# Substitutions in a nanobody against ribosomal protein bL17

The target is bL17, a protein of the bacterial large ribosomal subunit: MRHRKSGRKLGRTSSHRKALFSNMVASLVTYGRIETTEAKAKELRSIAERTINWGVGVSELLGKEPSQLSKEEQAKLVHARRMAQRVLKNEDALRLLFSEVAPKLAGRPGGYTRVLKTRNRRGDAAPMAFIELVTARAS

The starting binder is a nanobody (VHH) of 116 residues: EVQLVESGGGQVETGGSLRLSCQASGSISGIKAMAWFRQRPGKEREFVATIHLRSGVATYGSSVKGRFTISRDNAKSTVYLQMNSLKPEDTAVYYCYAPRRYSESWGQGTQVTVSS

Backbone model:
């Protein structure tokens, strides 16, 4: 069994885990940064970047008036929103992704987040990290 | 390496206009969009406008939509921000921005001051 098929089993048997990652992506989009364990931050990064990329991938279309969009372009926007909504169940966060986050990341071919190790958690000494949107800081 | 140089900042009265310029130089191939951000006193940097360099399609922050226009001149590797109907709230340092996959470039910033 491939590792991804084991992940399929996990995804099908853990609606709680899906809800946790959905909420974490929504918080990341809404606040620009969240703290969690380093392991969760690294796993969250891939989910978050795929989700954000649906918005960034259509950022050029987001700048056009609706009357200037072809039927193909309109379908691309609808599809992008539907795909992002598979993760971002929070409607306000989904709106922010397309209205604010994607325009800020326009032209970037990927790498929308960074993970910054912070501290170890006291009880179990778990490594902690921030995951944040790259546009939150000047380089 | 990419260098961004802003110009055109200054002091203007409420209702006035200014035009900012940002010239990019260096390893500029692969830059697909450029943007303006600003930092108002005591606030975090905020998005102002972006333009897709090939298509010229622009997107604006809600606080400036209808008053500011971003444009580009690809032959000069330059983007512009035309700022009209300026308000005291527009007083900020304005930064030019060019994203890359694993890096990004910011200009040094240019001060815009809008007096009452």
């Amino acid at each position: 069994m491939r590792h991804r098929k084991s992940g399929r089993k996990l995804g099908r048997t853990s609606s709680h885990r899906k809800a946790l990652f959905s909420n974490m992506v929504a918080s990341l989009v809404t606040y620009g940064r969240i703290e969690t364990t380093e392991a969760k931050a690294k796993e969250l990064r891939s989910i978050a970047e795929r989700t954000i990329n649906w918005g960034v991938g259509v950022s050029e279309l987001l700048g056009k008036e609706p009357s200037q969009l072809s039927k193909e372009e309109q379908a691309k926007l609808v599809h992008a929103r539907r795909m992002a909504q598979r993760v971002l169940k929070n409607e306000d966060a989904l709106r922010l992704l397309f209205s604010e986050v994607a325009p800020k990341l326009a032209g970037r071919p990927g790498g929308y987040t960074r993970v910054l190790k912070t501290r170890n958690r006291r009880g179990d000494a778990a490594p902690m990290a921030f995951i944040e949107l790259v546009t939150a800081r000047a380089s | 390496e990419v260098q961004l140089v802003e110009s055109g900042g200054g002091q203007v009265e409420t209702g006035g206009s200014l035009r900012l310029s940002c010239q990019a130089s260096g390893s500029i191939s692969g830059i697909k969009a450029m943007a303006w951000f600003r930092q108002r006193p005591g606030k975090e940097r905020e998005f102002v406008a972006t333009i897709h360099l090939r298509s010229g399609v622009a997107t604006y922050g809600s606080s400036v939509k209808g008053r500011f226009t971003i444009s580009r001149d690809n032959a000069k590797s330059t983007v512009y921000l035309q700022m009209n109907s300026l308000k005291p709230e527009d007083t900020a340092v304005y930064y030019c921005y060019a994203p890359r996959r694993y890096s990004e470039s910011w200009g040094q910033g240019t001060q815009v001051t809008v007096s009452s």

Numbering is sequential along each chain and follows no antibody scheme. All structures and binding outcomes here are computed predictions, and none has been measured.

## The site

The site on the target includes helical residues around Ser59 to Gly63 and at Pro103 and Lys104, a loop from Ala106 to Gly111, and the C-terminal tail. The binder's CDR2 faces the helices, its CDR3 meets the target's Arg108 and Pro109, and its framework rests against the target's Lys104 and Ala138.

Substitutions are always in the binder. Each variant is compared with the parent sequence, the best design up to that point.

## Thr50 to Met

Thr50, in CDR2, lightly brushes the target's Pro103 and Ala106. With Met, the nanobody is expected to be a weaker binder. No reliable pose emerges, and the long side chain may not fit so near the target's backbone.

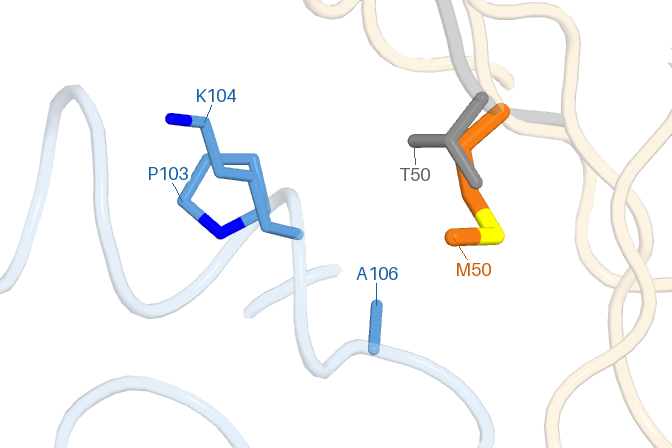
Thr50 to Met near the target's Pro103, Lys104 and Ala106, with the old side chain gray, the new one orange and target residues blue. Throughout, dashed lines are the polar contacts of just the one model drawn; the text goes by what most predictions agree on, which may be fewer bonds.

## Ala33 to Ile and Arg101 to Ser

Ala33, in CDR1, grazes the target's Ala106 and Gly107. Arg101, in CDR3, lies against the target's Pro109 and hydrogen bonds to its backbone. Together the substitutions are expected to hurt badly. The complex becomes uncertain, and either crowding by Ile or lost contact with Ser could be responsible.

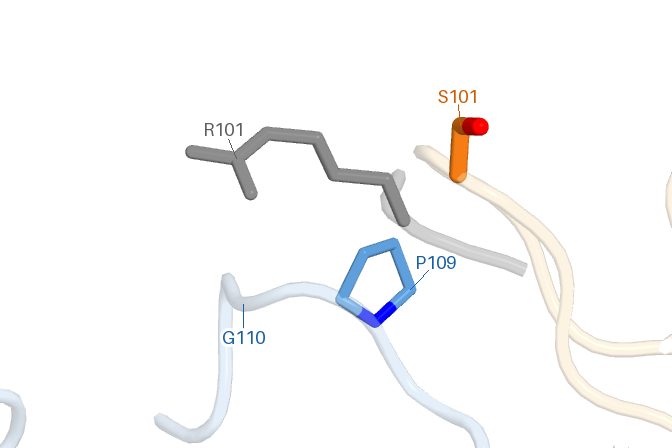
Arg101 to Ser, overlaid on the parent's pose, with the target's Pro109 and Gly110.

## Ala58 to Thr

Ala58, in CDR2, makes only marginal contact with the target's Gly63. The modelled interaction gets weaker with Thr. There is no dependable pose, and so small a contact does not explain the loss.

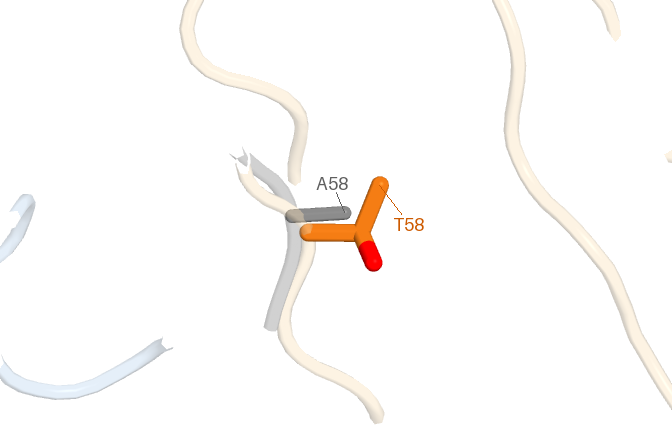
Ala58 to Thr, with no target residue close enough to be drawn.

## Lys32 to Tyr

Lys32, in CDR1, just reaches the target's Gly107. This variant is expected to be a much weaker binder. Its placement is unresolved, but a rigid ring may be harder to accommodate beside the target loop than a flexible lysine.

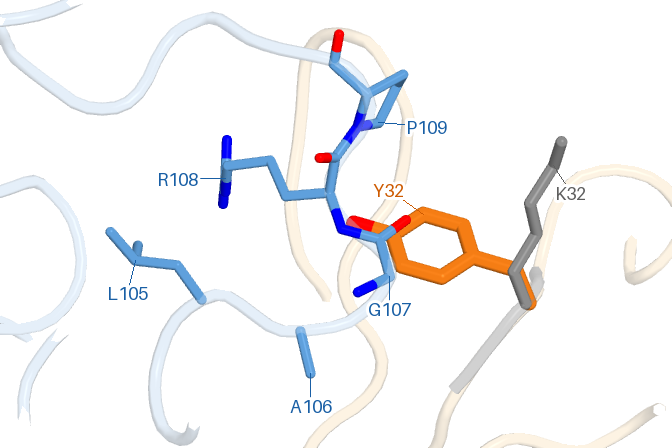
Lys32 to Tyr, overlaid on the parent's pose, with the target's Leu105 to Pro109.

## Thr59 to Asn

Thr59, in CDR2, rests on the target's Pro103. The modelled interaction is about unchanged, and the parent sequence stays. Asn keeps the same contact, so exchanging these small polar residues seems to add nothing.

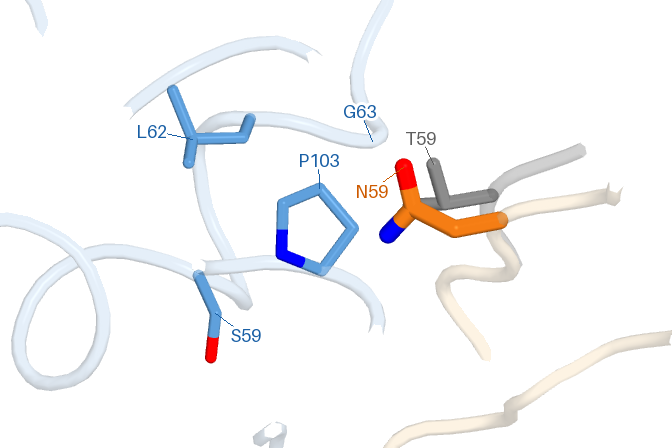
Thr59 to Asn, with the target's Ser59, Leu62, Gly63 and Pro103.

## Ser55 to Glu

Ser55, in CDR2, hydrogen bonds to the target's Glu60. The substitution is expected to hurt. The variant has no trustworthy pose, plausibly because a hydrogen bond donor gives way to a negative charge that repels Glu60.

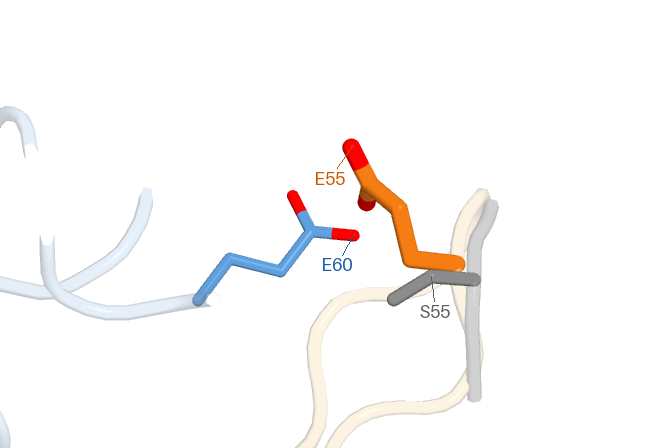
Ser55 to Glu, overlaid on the parent's pose, with the target's Glu60.

## His52 to Tyr and Tyr97 to Leu

His52, in CDR2, lies against the target's Ser59 and Glu60, while Tyr97, in CDR3, hydrogen bonds to the target's Arg108. The modelled interaction gets far weaker, with no clear binding geometry. Leu cannot make that hydrogen bond, and the new Tyr hydroxyl might fit poorly, but their effects cannot be separated.

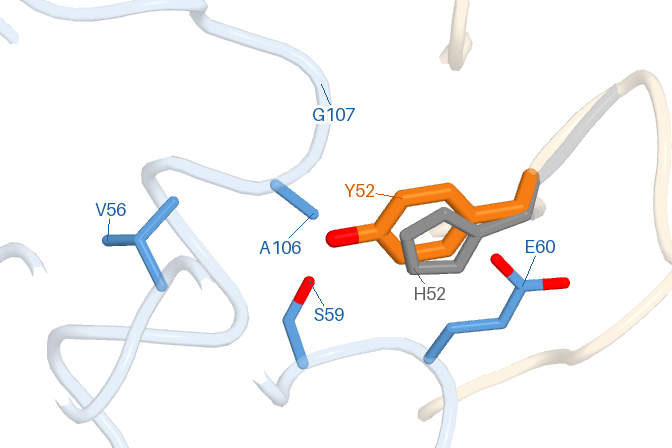
His52 to Tyr, overlaid on the parent's pose, with the target's Val56, Ser59, Glu60, Ala106 and Gly107.

## Val57 to Asp

Val57, in CDR2, sits on the target's Glu60, Gly63 and Lys64. Asp is expected to hurt considerably. No convincing complex forms in the model, probably because a nonpolar contact becomes a partly buried charge beside Glu60.

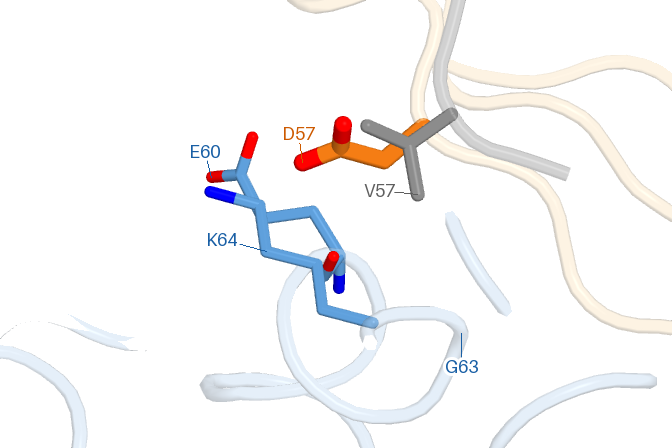
Val57 to Asp, with the target's Glu60, Gly63 and Lys64.

## Ala33 to Met and Pro99 to Ala

Ala33 skims the target's Ala106 and Gly107, and Pro99, in CDR3, presses against the target's Arg108. The result is expected to be a far weaker binder, and its pose is uncertain. Met may crowd the target loop, or losing proline may loosen CDR3.

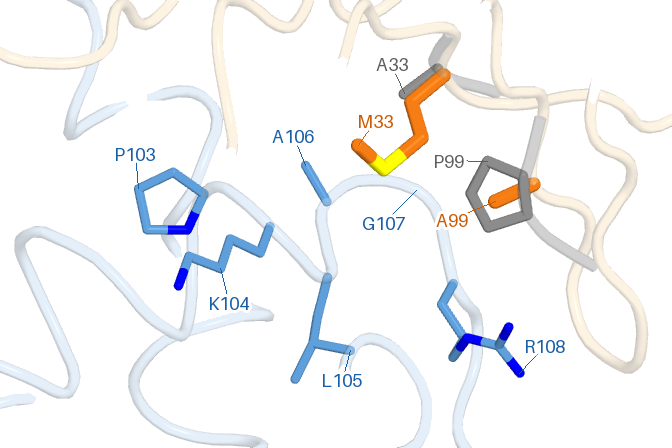
Ala33 to Met and Pro99 to Ala, overlaid on the parent's pose, with the target's Pro103 to Arg108.

## Arg101 to Gln

Arg101 touches the target's Pro109 and hydrogen bonds to its backbone. Gln is expected to make little difference and is not kept. It loses the hydrogen bond but still lies against Pro109, suggesting that neither this bond nor the positive charge is essential.

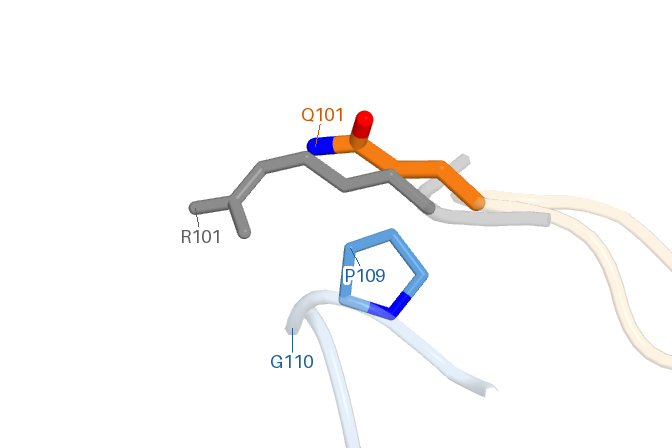
Arg101 to Gln, with the target's Pro109 and Gly110.

## His52 to Phe

His52 contacts the target's Ser59 and Glu60. With Phe, the nanobody is expected to be a much stronger binder, and this variant becomes the parent sequence.

Phe keeps those contacts and also reaches the target's Ala106. A larger, nonpolar ring probably fills the space between helix and loop better, and costs less to remove from water. The earlier Tyr variant fared differently, but it carried both a hydroxyl here and the loss of Tyr97.

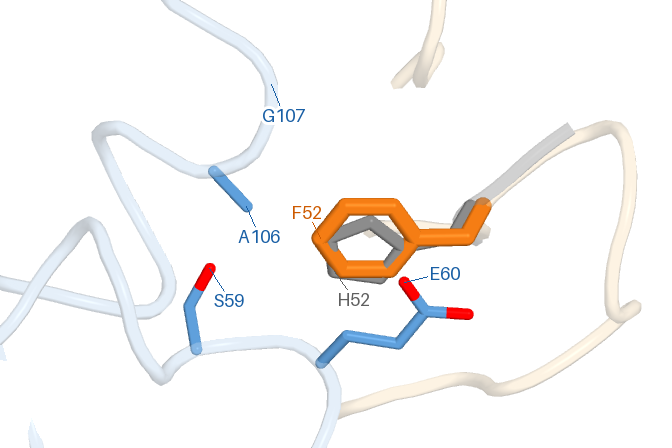
His52 to Phe, with the target's Ser59, Glu60, Ala106 and Gly107.

## Thr50 to Phe and Pro99 to Tyr

Thr50 has glancing contact with the target's Pro103 and Ala106, and Pro99 rests against the target's Arg108. The modelled interaction gets much weaker. The pose is unreliable, and either ring could be too bulky for its place.

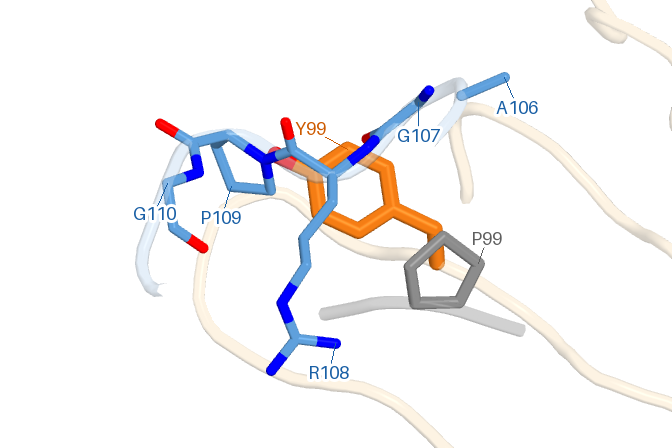
Pro99 to Tyr, overlaid on the parent's pose, with the target's Ala106 to Gly110.

## Thr59 to Leu

Thr59 touches the target's Pro103. Leu is expected to help, and it joins Phe52 in the parent sequence.

Leu retains Pro103 and extends to the target's Ser59, Leu62 and Gly63. Since the similarly sized Asn gained nothing, the benefit likely comes from nonpolar surface covering this patch.

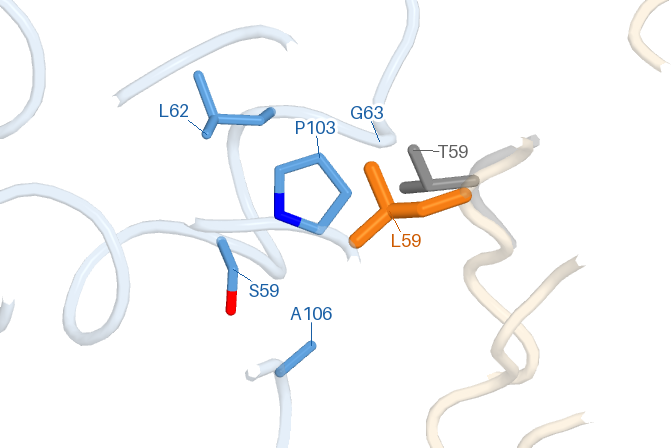
Thr59 to Leu, with the target's Ser59, Leu62, Gly63, Pro103 and Ala106.

## Phe52 to His and Glu104 to Trp

Phe52 lies against the target's Ser59, Glu60 and Ala106. The binder's Glu104, in CDR3, forms a salt bridge with the target's Arg108. This pair is expected to hurt severely, and it yields no credible pose. Restoring His undoes an earlier predicted gain and Trp cannot form the salt bridge, though the separate cost of Trp is unknown.

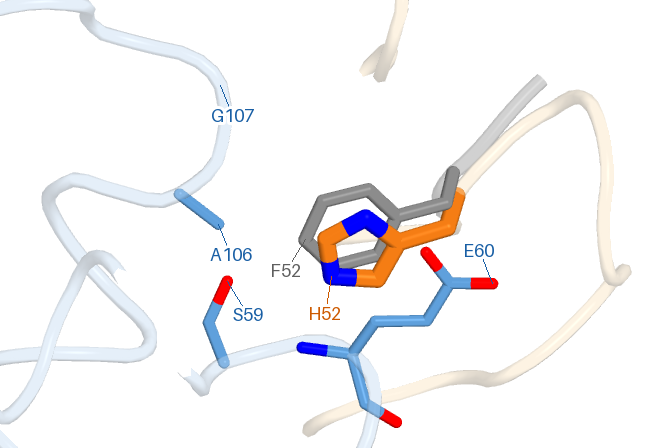
Phe52 to His, with the target's Ser59, Glu60, Ala106 and Gly107.

## Thr50 to Asn and Arg54 to Lys

Thr50 only grazes the target's Pro103 and Ala106, and Arg54, also in CDR2, has no lasting target contact. The modelled interaction gets stronger, and both substitutions enter the parent sequence.

Asn50 hydrogen bonds to the backbone of Pro103 and Ala106, while Lys54 still makes no stable contact. A compact amide can pair with exposed backbone as Met and Phe cannot. That makes Asn the likelier contributor, although neither substitution is tested alone.

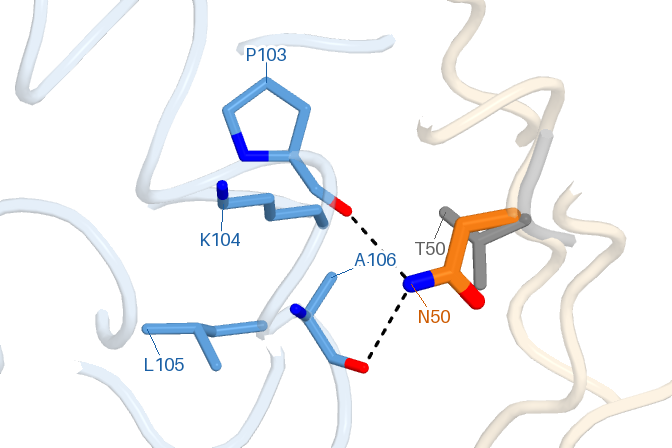
Thr50 to Asn, with the target's Pro103 to Ala106.

## Ala58 to Arg

Ala58 sits at the edge of contact with the target's Gly63. Arg is expected to leave binding about the same, so the parent sequence is retained. It too scarcely meets Gly63. Because this large residue is tolerated, size alone is unlikely to explain the earlier result with Thr.

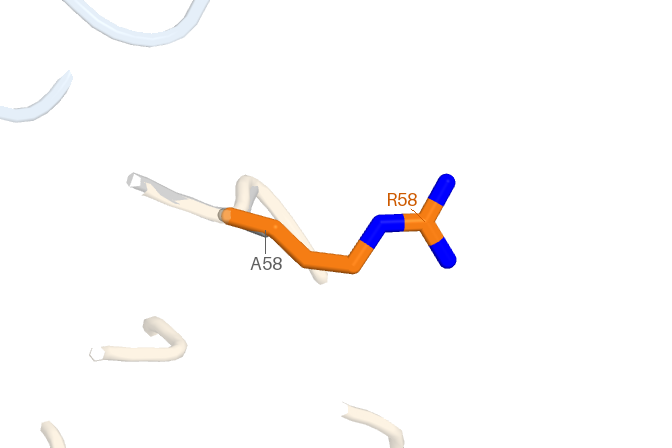
Ala58 to Arg, with no target residue close enough to be drawn.

## The final design

The best design carries Thr50 to Asn, His52 to Phe, Arg54 to Lys and Thr59 to Leu: EVQLVESGGGQVETGGSLRLSCQASGSISGIKAMAWFRQRPGKEREFVANIFLKSGVALYGSSVKGRFTISRDNAKSTVYLQMNSLKPEDTAVYYCYAPRRYSESWGQGTQVTVSS

It is expected to be a much stronger binder than the starting nanobody, and its interface is predicted with confidence. In this model the binder's Glu104 forms salt bridges with the target's Arg114 as well as Arg108. Framework residues Phe37, Arg45, Phe47 and Trp106 cover the target's Pro103, Lys104, Thr135 and Ala138.

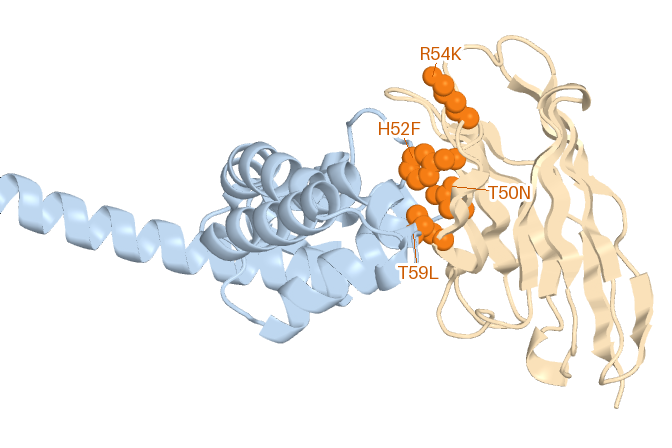
The final complex, with the target pale blue, the binder pale orange and the substituted side chains as orange spheres.

## What this target wants from a binder

In CDR2, the predictions favor nonpolar side chains against the target's helices: Phe at binder position 52, Val at 57 and Leu at 59. They also favor Ser55 as a partner for the target's Glu60 and, less certainly, Asn50 for the backbone of the target's Pro103 and Ala106.

In CDR3, they favor keeping Tyr97, Pro99 and Glu104 around the target's Arg108, although each was changed only alongside another substitution. The backbone of Arg100 also hydrogen bonds to Arg108, and position 101 accepts Arg or Gln against the target's Pro109.

The predictions disfavor acidic residues at binder positions 55 and 57, Met at 50, Tyr at 32 and Thr at 58. Larger side chains at 33 are also suspect, on the evidence of paired substitutions alone.